The target is isopentenyl-diphosphate Delta-isomerase from Actinomycetes: MTSRERSTGADPGARPDQGRDQDDLVVLVDDLGRPCGTAPRGHVHGSATPRHLAFSCHVLDGAGRVLVTRRALGKRSWPGVWTNAFCGHPRPGEAVVQAVRRRAADELGLTLPTPPRVVLPAFSYSAVDDAGTEENELCPVLVAVVGTDAPAPDPDPTEVAAWRWVAVEDLVVAADVAPWAFSPWLVAQLGELEALGGLEAAAVEAVPSPAVAWAADA

The starting design is an 89-residue minibinder: MRVLSAEELAILATYAGAIARAARRARGDPEKYEFYRRRARAATFGEEEEISDEEVDRLLEALEEIMEEDPGNRRYREAYRYLRRIRRR

Backbone model:
């Protein structure tokens, strides 16, 4: 994977009229995962993207299936790529679990019946997509279980082009044998979860206090 | 054997994914697979564990291999430097 600059983040003459909506801010984090500032989401990505807080969430039906989504073709990064159910960025002062619930509703029309569980509290992700945009995230991974009776997703078409319920075992095999068919973070997360006993086992296991400072607020 | 400090656990947890990647690469060797799997789990959950000099050396070797495959990844280089610091202690 090759890194390439596409951002204006290194421009010292940038105007102070950057976005004013809190919905546009991401949380910057230090090497220990502690919040250390904010930046507009539209200006954070480039060839030297500062590390920032995100989350990634898998959604299980409780009967052996996981929700996969295809990113909308208009997405700035990895357009049209199959990936986990949804990702997002907590806003300043927003707990990660609150951000997960907000994005589940906004992106997929899902109301989570139980709190999502943190399964990879320190998952860290750095990659450059085909358009040259770098991601550099401290990206806790969570799992939500909606049950087999849950309403079908009602996705925001500007975020999600398609979705499917797939057997967890099948997804793990597919990501292992054909990793290019999926987002790189999905492949990495599944690999890490398999080393821990698998996605389904992680969803029911109690998560101890994580060592990463962001989780002290959760 | 030594016990990792809270700061050391936090740094290592940030790089738990590299340890899990080592487990995946070691799937054909049950002893190595189980070693990396246990270490990835401990790092992921921030579990207090003693770690021997031999175990640190094994993790460093795994990171060297991963870094050869992806030499521009800052996260792996940072993890490698941090584990070397632990090794010298």

The site centres on a helical patch of the target, where acidic D176, E192, E194 and E205 lie near nonpolar A195 and L196. Binder helices 1 and 2 cover this patch, while helix 4 approaches neighbouring strands and loops.

All structures and binding changes here are computational predictions, not experimental observations. Each variant makes substitutions in the template, the best binder so far.

## Variant 1: A20V/R27Q/R41K

Problem: Binder A20 in helix 1 touches target E192, loop residue R27 pairs with target D176, and R41 in helix 2 meets target L196 and E205. What does A20V/R27Q/R41K do?

Solution: The modelled interaction gets weaker, and the binder has no reliable placement. Lost charge pairing may contribute, but the substitutions cannot be judged separately.

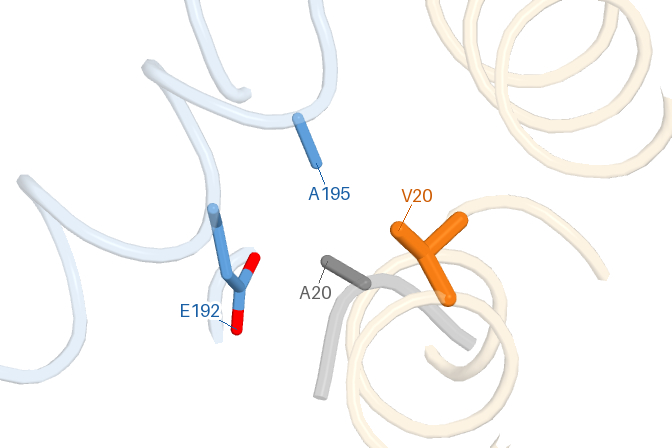
A20V beside target E192 and A195, with the old side chain gray, the new one orange and target residues blue. In every panel, a dashed line is a polar contact in that particular model; only those that persist from model to model count as bonds in the text.

## Variant 2: R37K/F45R

Problem: On binder helix 2, R37 rests against target A195, and F45 against target P208. How does R37K/F45R fare?

Solution: It weakens the modelled interaction and leaves the docking uncertain. Either the shorter lysine or the missing aromatic ring could be responsible.

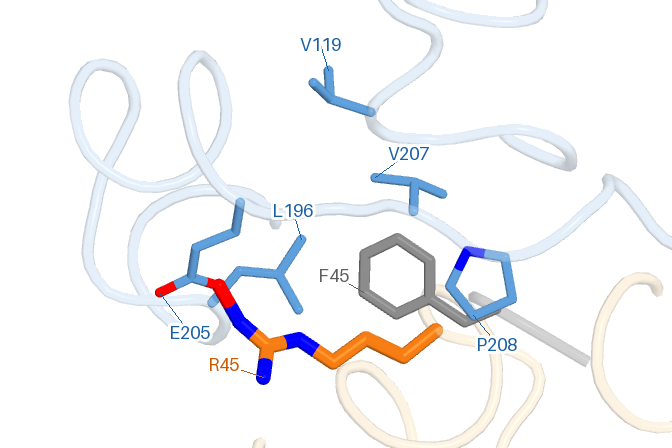
F45R near target L196, E205 and P208.

## Variant 3: L9I/A13L/R37W

Problem: In binder helix 1, L9 and A13 graze target A211, with A13 also near target A122. Binder R37 meets target A195. What follows from L9I/A13L/R37W?

Solution: The modelled interaction weakens, with no clear binding arrangement. Added bulk at 13 or 37 may be hard to accommodate.

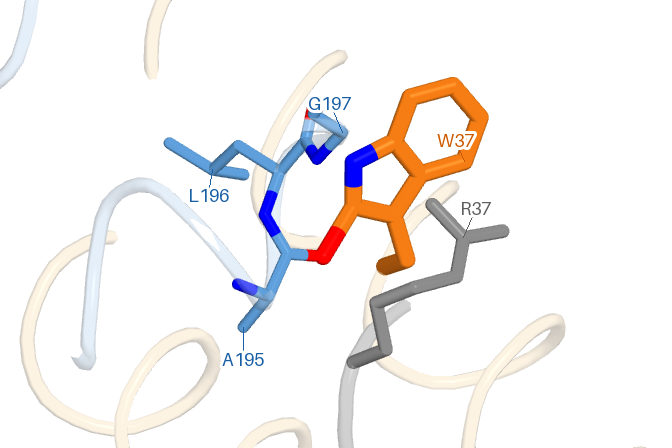
R37W near target A195, L196 and G197.

## Variant 4: R75Q

Problem: R75 in binder helix 4 sits near another positive residue, target R51. What happens with R75Q?

Solution: The modelled interaction gets stronger, and this becomes the template. Q75 lies against target S124, although binder T44 loses touch with target L196. Neutral glutamine probably relieves charge repulsion.

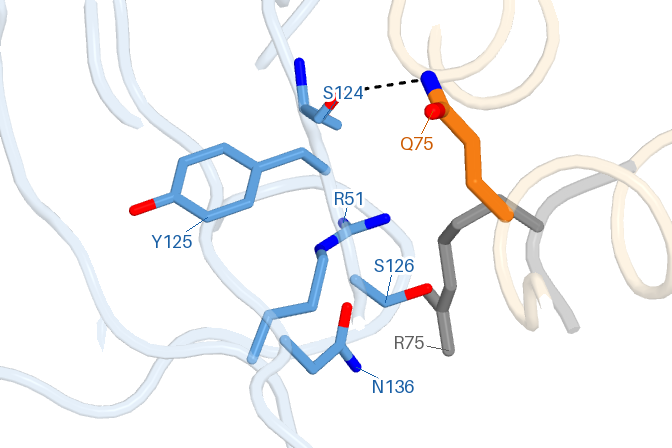
R75Q near target R51 and S124.

## Variant 5: R74Q

Problem: Next door, binder R74 forms a salt bridge with target E134, hydrogen-bonds to the target's T49 backbone and touches its N136. How does R74Q compare?

Solution: The modelled interaction gets much weaker, with no dependable placement. The same swap here removes a likely attraction, so an arginine's value seems to depend on what it faces.

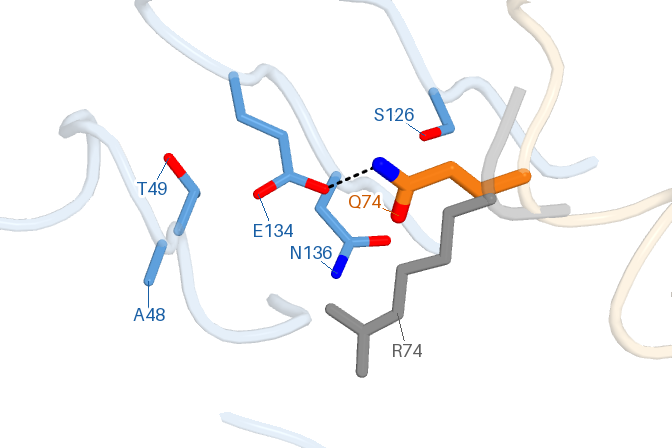
R74Q near target T49, E134 and N136.

## Variant 6: R24K/T44I/F45R

Problem: Binder R24 in helix 1 pairs with target D176 and touches its G191. In helix 2, T44 meets target P121, and F45 target V207 and P208. What does R24K/T44I/F45R bring?

Solution: A stronger modelled interaction makes this the template. K24 keeps the salt bridge, I44 nestles against target L120, E192 and L196, and R45 reaches target L196 and pairs with its E205. Binder R37 gains a hydrogen bond to the target's A195 backbone. Better nonpolar packing and charge matching plausibly help, though no substitution earns individual credit.

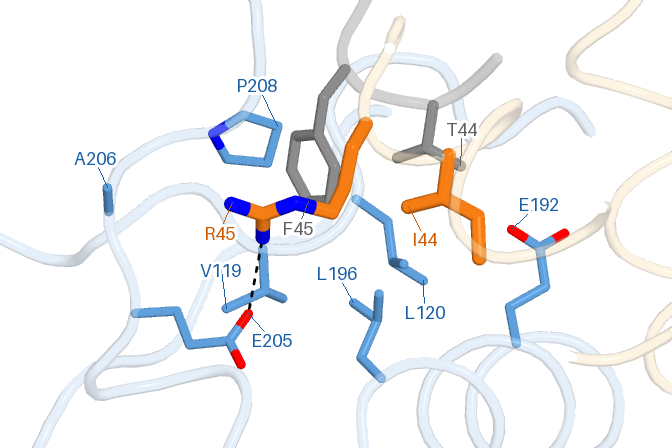
F45R and T44I near target L120, E192, L196 and E205.

## Variant 7: Y82L

Problem: Y82 in binder helix 4 has no lasting contact with the target. Does Y82L matter?

Solution: The modelled interaction strengthens, and L82 joins the template. Leucine makes no lasting contact either, and binder I11 loses its packing against target L32, so the contacts do not explain the gain.

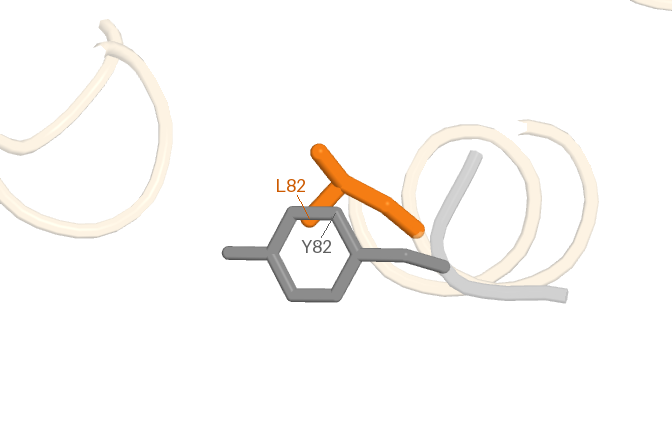
Y82L, with no target residue close enough to draw.

## Variant 8: A40I

Problem: A40 in binder helix 2 just brushes target A195. What is the effect of A40I?

Solution: The modelled interaction gets weaker, even though I40 now sits against that alanine. The branched side chain may crowd its surroundings: more contact need not mean a better fit.

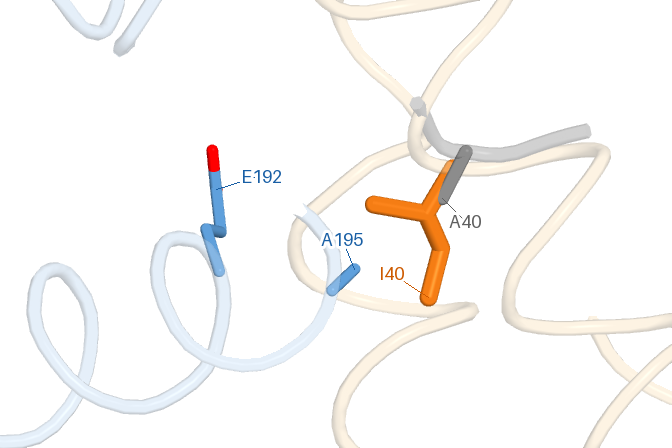
A40I near target E192 and A195.

## Variant 9: R74E

Problem: Binder R74 still pairs with target E134. How does R74E fare?

Solution: The modelled interaction becomes far weaker. E74 finds no stable partner, probably because the target's glutamate repels it. As with glutamine, the positive charge is gone.

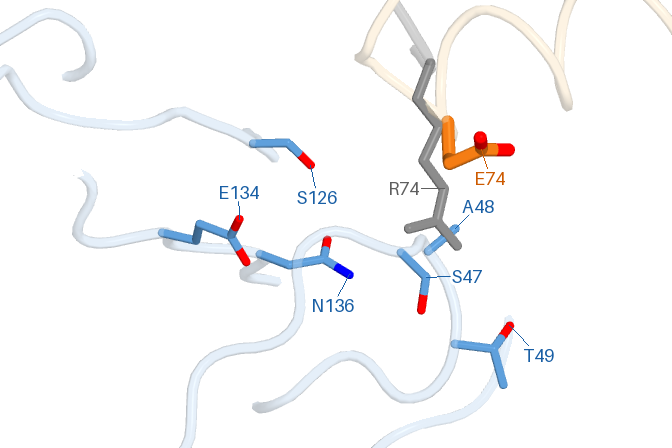
R74E near target T49, E134 and N136.

## Variant 10: R37K/E47I

Problem: Binder R37 touches target A195 and hydrogen-bonds to its backbone, while binder loop residue E47 has no regular target partner. What does R37K/E47I do?

Solution: It greatly weakens the modelled interaction, and the placement becomes uncertain. Lysine may not reproduce arginine's reach and hydrogen bonding, although E47I could also contribute.

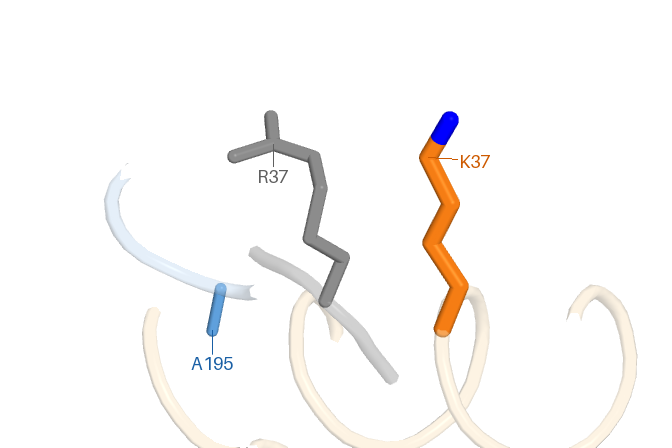
R37K near target A195, with the variant laid onto the template's pose.

## Variant 11: R41W

Problem: Binder R41 lies along target L196 and forms a salt bridge with target E205. What happens with R41W?

Solution: The modelled interaction is much weaker, with no convincing docking. Tryptophan offers nonpolar surface, but its rigid ring probably fits poorly and cannot supply the charge.

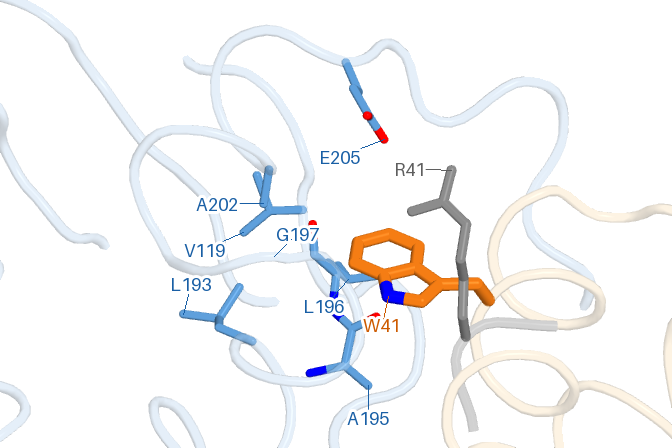
R41W near target L196 and E205, with the variant laid onto the template's pose.

## Variant 12: I11L/E47I

Problem: I11 in binder helix 1 skims target D31, and binder E47 makes no persistent target contact. How does I11L/E47I turn out?

Solution: The modelled interaction gets stronger, and both substitutions enter the template. Their own contacts are unchanged, but binder Y33 gains a hydrogen bond to target E194, suggesting an indirect effect. Since E47I is tolerated here, R37K looks the likelier culprit in variant 10.

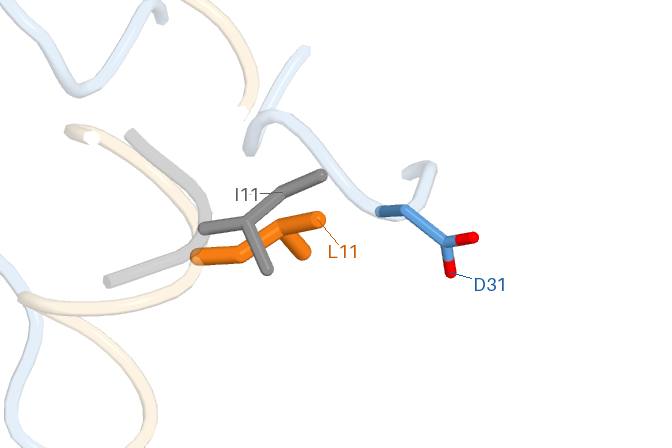
I11L near target D31.

## Variant 13: R27K/Y33R

Problem: Binder R27 now pairs with target D176 and E194, and Y33 in binder helix 2 hydrogen-bonds to that same glutamate. What comes of R27K/Y33R?

Solution: The modelled interaction weakens sharply. Neither new residue holds a contact, and binder R37 leaves target A195 for the backbone of target E194. Positive charge alone seems insufficient without suitable reach and geometry.

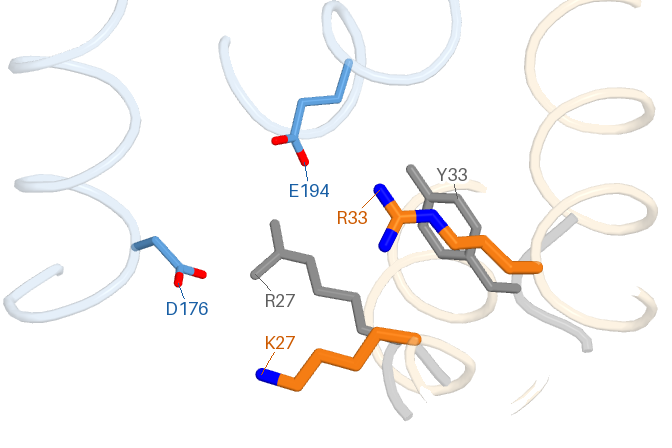
R27K and Y33R with target D176 and E194.

## Variant 14: A10L

Problem: A10 in binder helix 1 rests on target A211. What does A10L change?

Solution: The result is a much weaker modelled interaction and no reliable placement. Leucine is probably too large for the space alanine occupies.

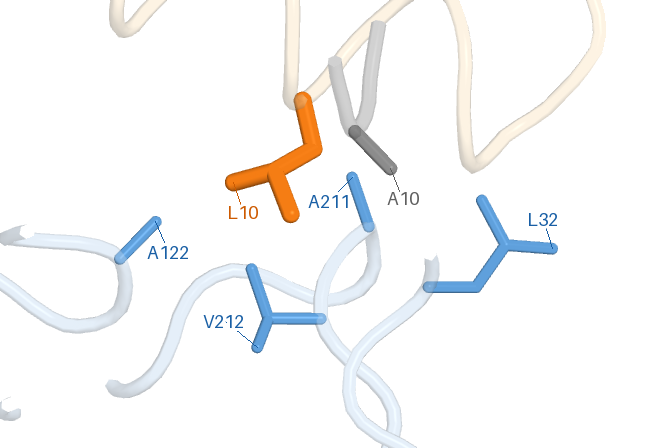
A10L near target L32, A122 and A211, with the variant laid onto the template's pose.

## Variant 15: R45K/R74F

Problem: Binder R45 touches target L196 and now hydrogen-bonds to the target's E205 backbone. Binder R74 only grazes target E134 and N136 in this template. How does R45K/R74F fare?

Solution: The modelled interaction gets far weaker. The binder shifts, K45 merely brushes target E205 and A206, F74 has no lasting partner, and binder Y33 loses its bond to target E194. Losing either arginine could be the cause.

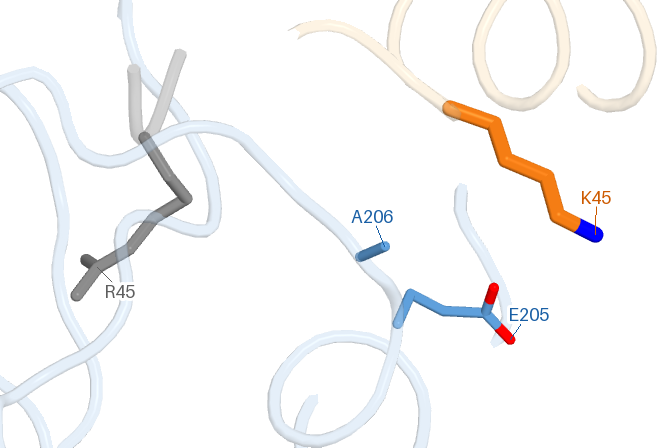
R45K near target E205 and A206, with the old binder laid onto the new pose.

## Variant 16: E7Q/G17K/K24E

Problem: Along binder helix 1, E7 touches target L32, the G17 backbone hydrogen-bonds to target E192, and K24 pairs with target D176. What follows from E7Q/G17K/K24E?

Solution: The modelled interaction weakens greatly, leaving the docking unresolved. E24 may repel target D176, and K17 may crowd a close backbone approach, but neither effect is isolated.

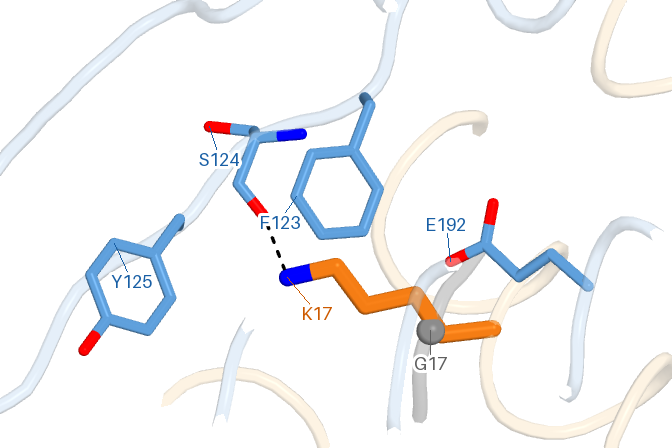
G17K near target F123, S124, Y125 and E192.

## Variant 17: R41Y

Problem: Binder R41 still spans target L196 and E205. What happens with R41Y?

Solution: The modelled interaction gets much weaker. Y41 keeps the leucine contact but lacks the salt bridge. Binder L11 settles against target D31, while binder Y33 loses its bond to target E194. Together with R41W, this suggests that aromatic packing cannot replace arginine's charged tip.

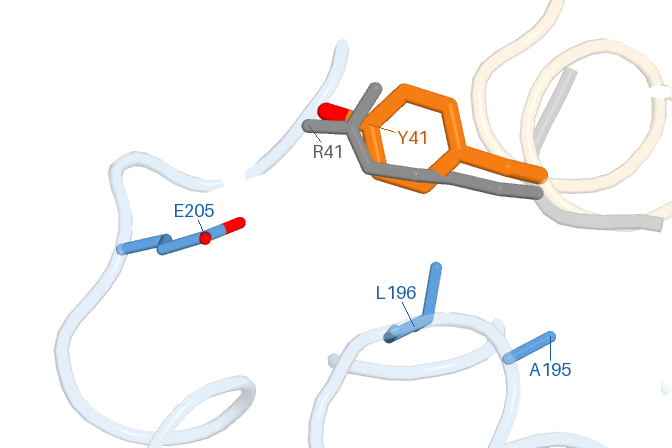
R41Y near target A195, L196 and E205.

## Variant 18: L11Q/R27A/R74P

Problem: Binder L11 lightly touches target D31, binder R27 pairs with target D176 and E194, and binder R74 skims target E134 and N136. What does L11Q/R27A/R74P do?

Solution: It makes the modelled interaction far weaker, with no trustworthy placement. Alanine cannot form salt bridges and proline may disturb helix 4, though each substitution's share is unknown.

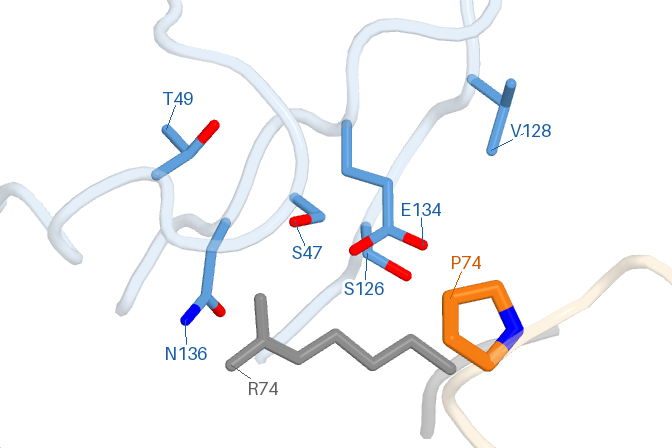
R74P near target E134 and N136, with the variant laid onto the template's pose.

## The resulting design

Variant 12 is the best overall, with a far stronger modelled interaction than the start. It carries I11L/R24K/T44I/F45R/E47I/R75Q/Y82L.

Its sequence is: MRVLSAEELALLATYAGAIARAAKRARGDPEKYEFYRRRARAAIRGIEEEISDEEVDRLLEALEEIMEEDPGNRQYREAYRLLRRIRRR

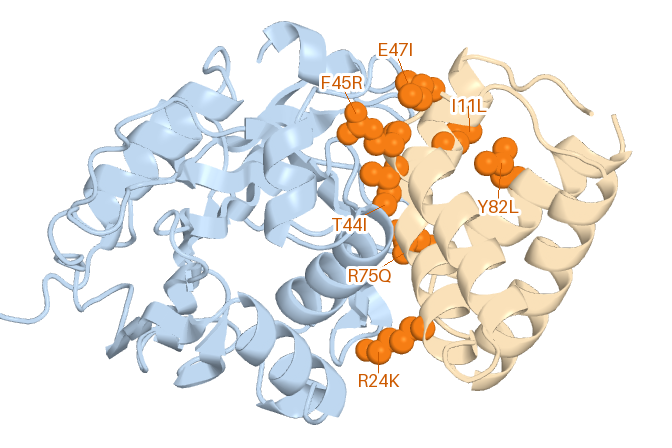
The whole final complex, with the target pale blue, the binder pale orange and side chains that differ from the start as orange spheres.

## What this target wants

The predictions favor long, positive side chains along the target's acidic patch: lysine or arginine at binder position 24 for target D176, arginine at 27 for target D176 and E194, and arginines at 41 and 45 that lie against target L196 while reaching its E205. Binder R37 and Y33 add hydrogen bonds, and I44 supplies nonpolar packing against target L120 and L196. Of these, only R41 is tested alone.

Close approaches favor small binder residues: alanine at 10 and 40, and possibly glycine at 17 and alanine at 20. In helix 4, the predictions favor arginine at 74, near target E134, but neutral glutamine at 75, near target R51.

The changes to avoid are bulk in tight spots, aromatic rings at 41, like charges facing each other and, more tentatively, lysine in place of arginine at 27, 37, 41 or 45.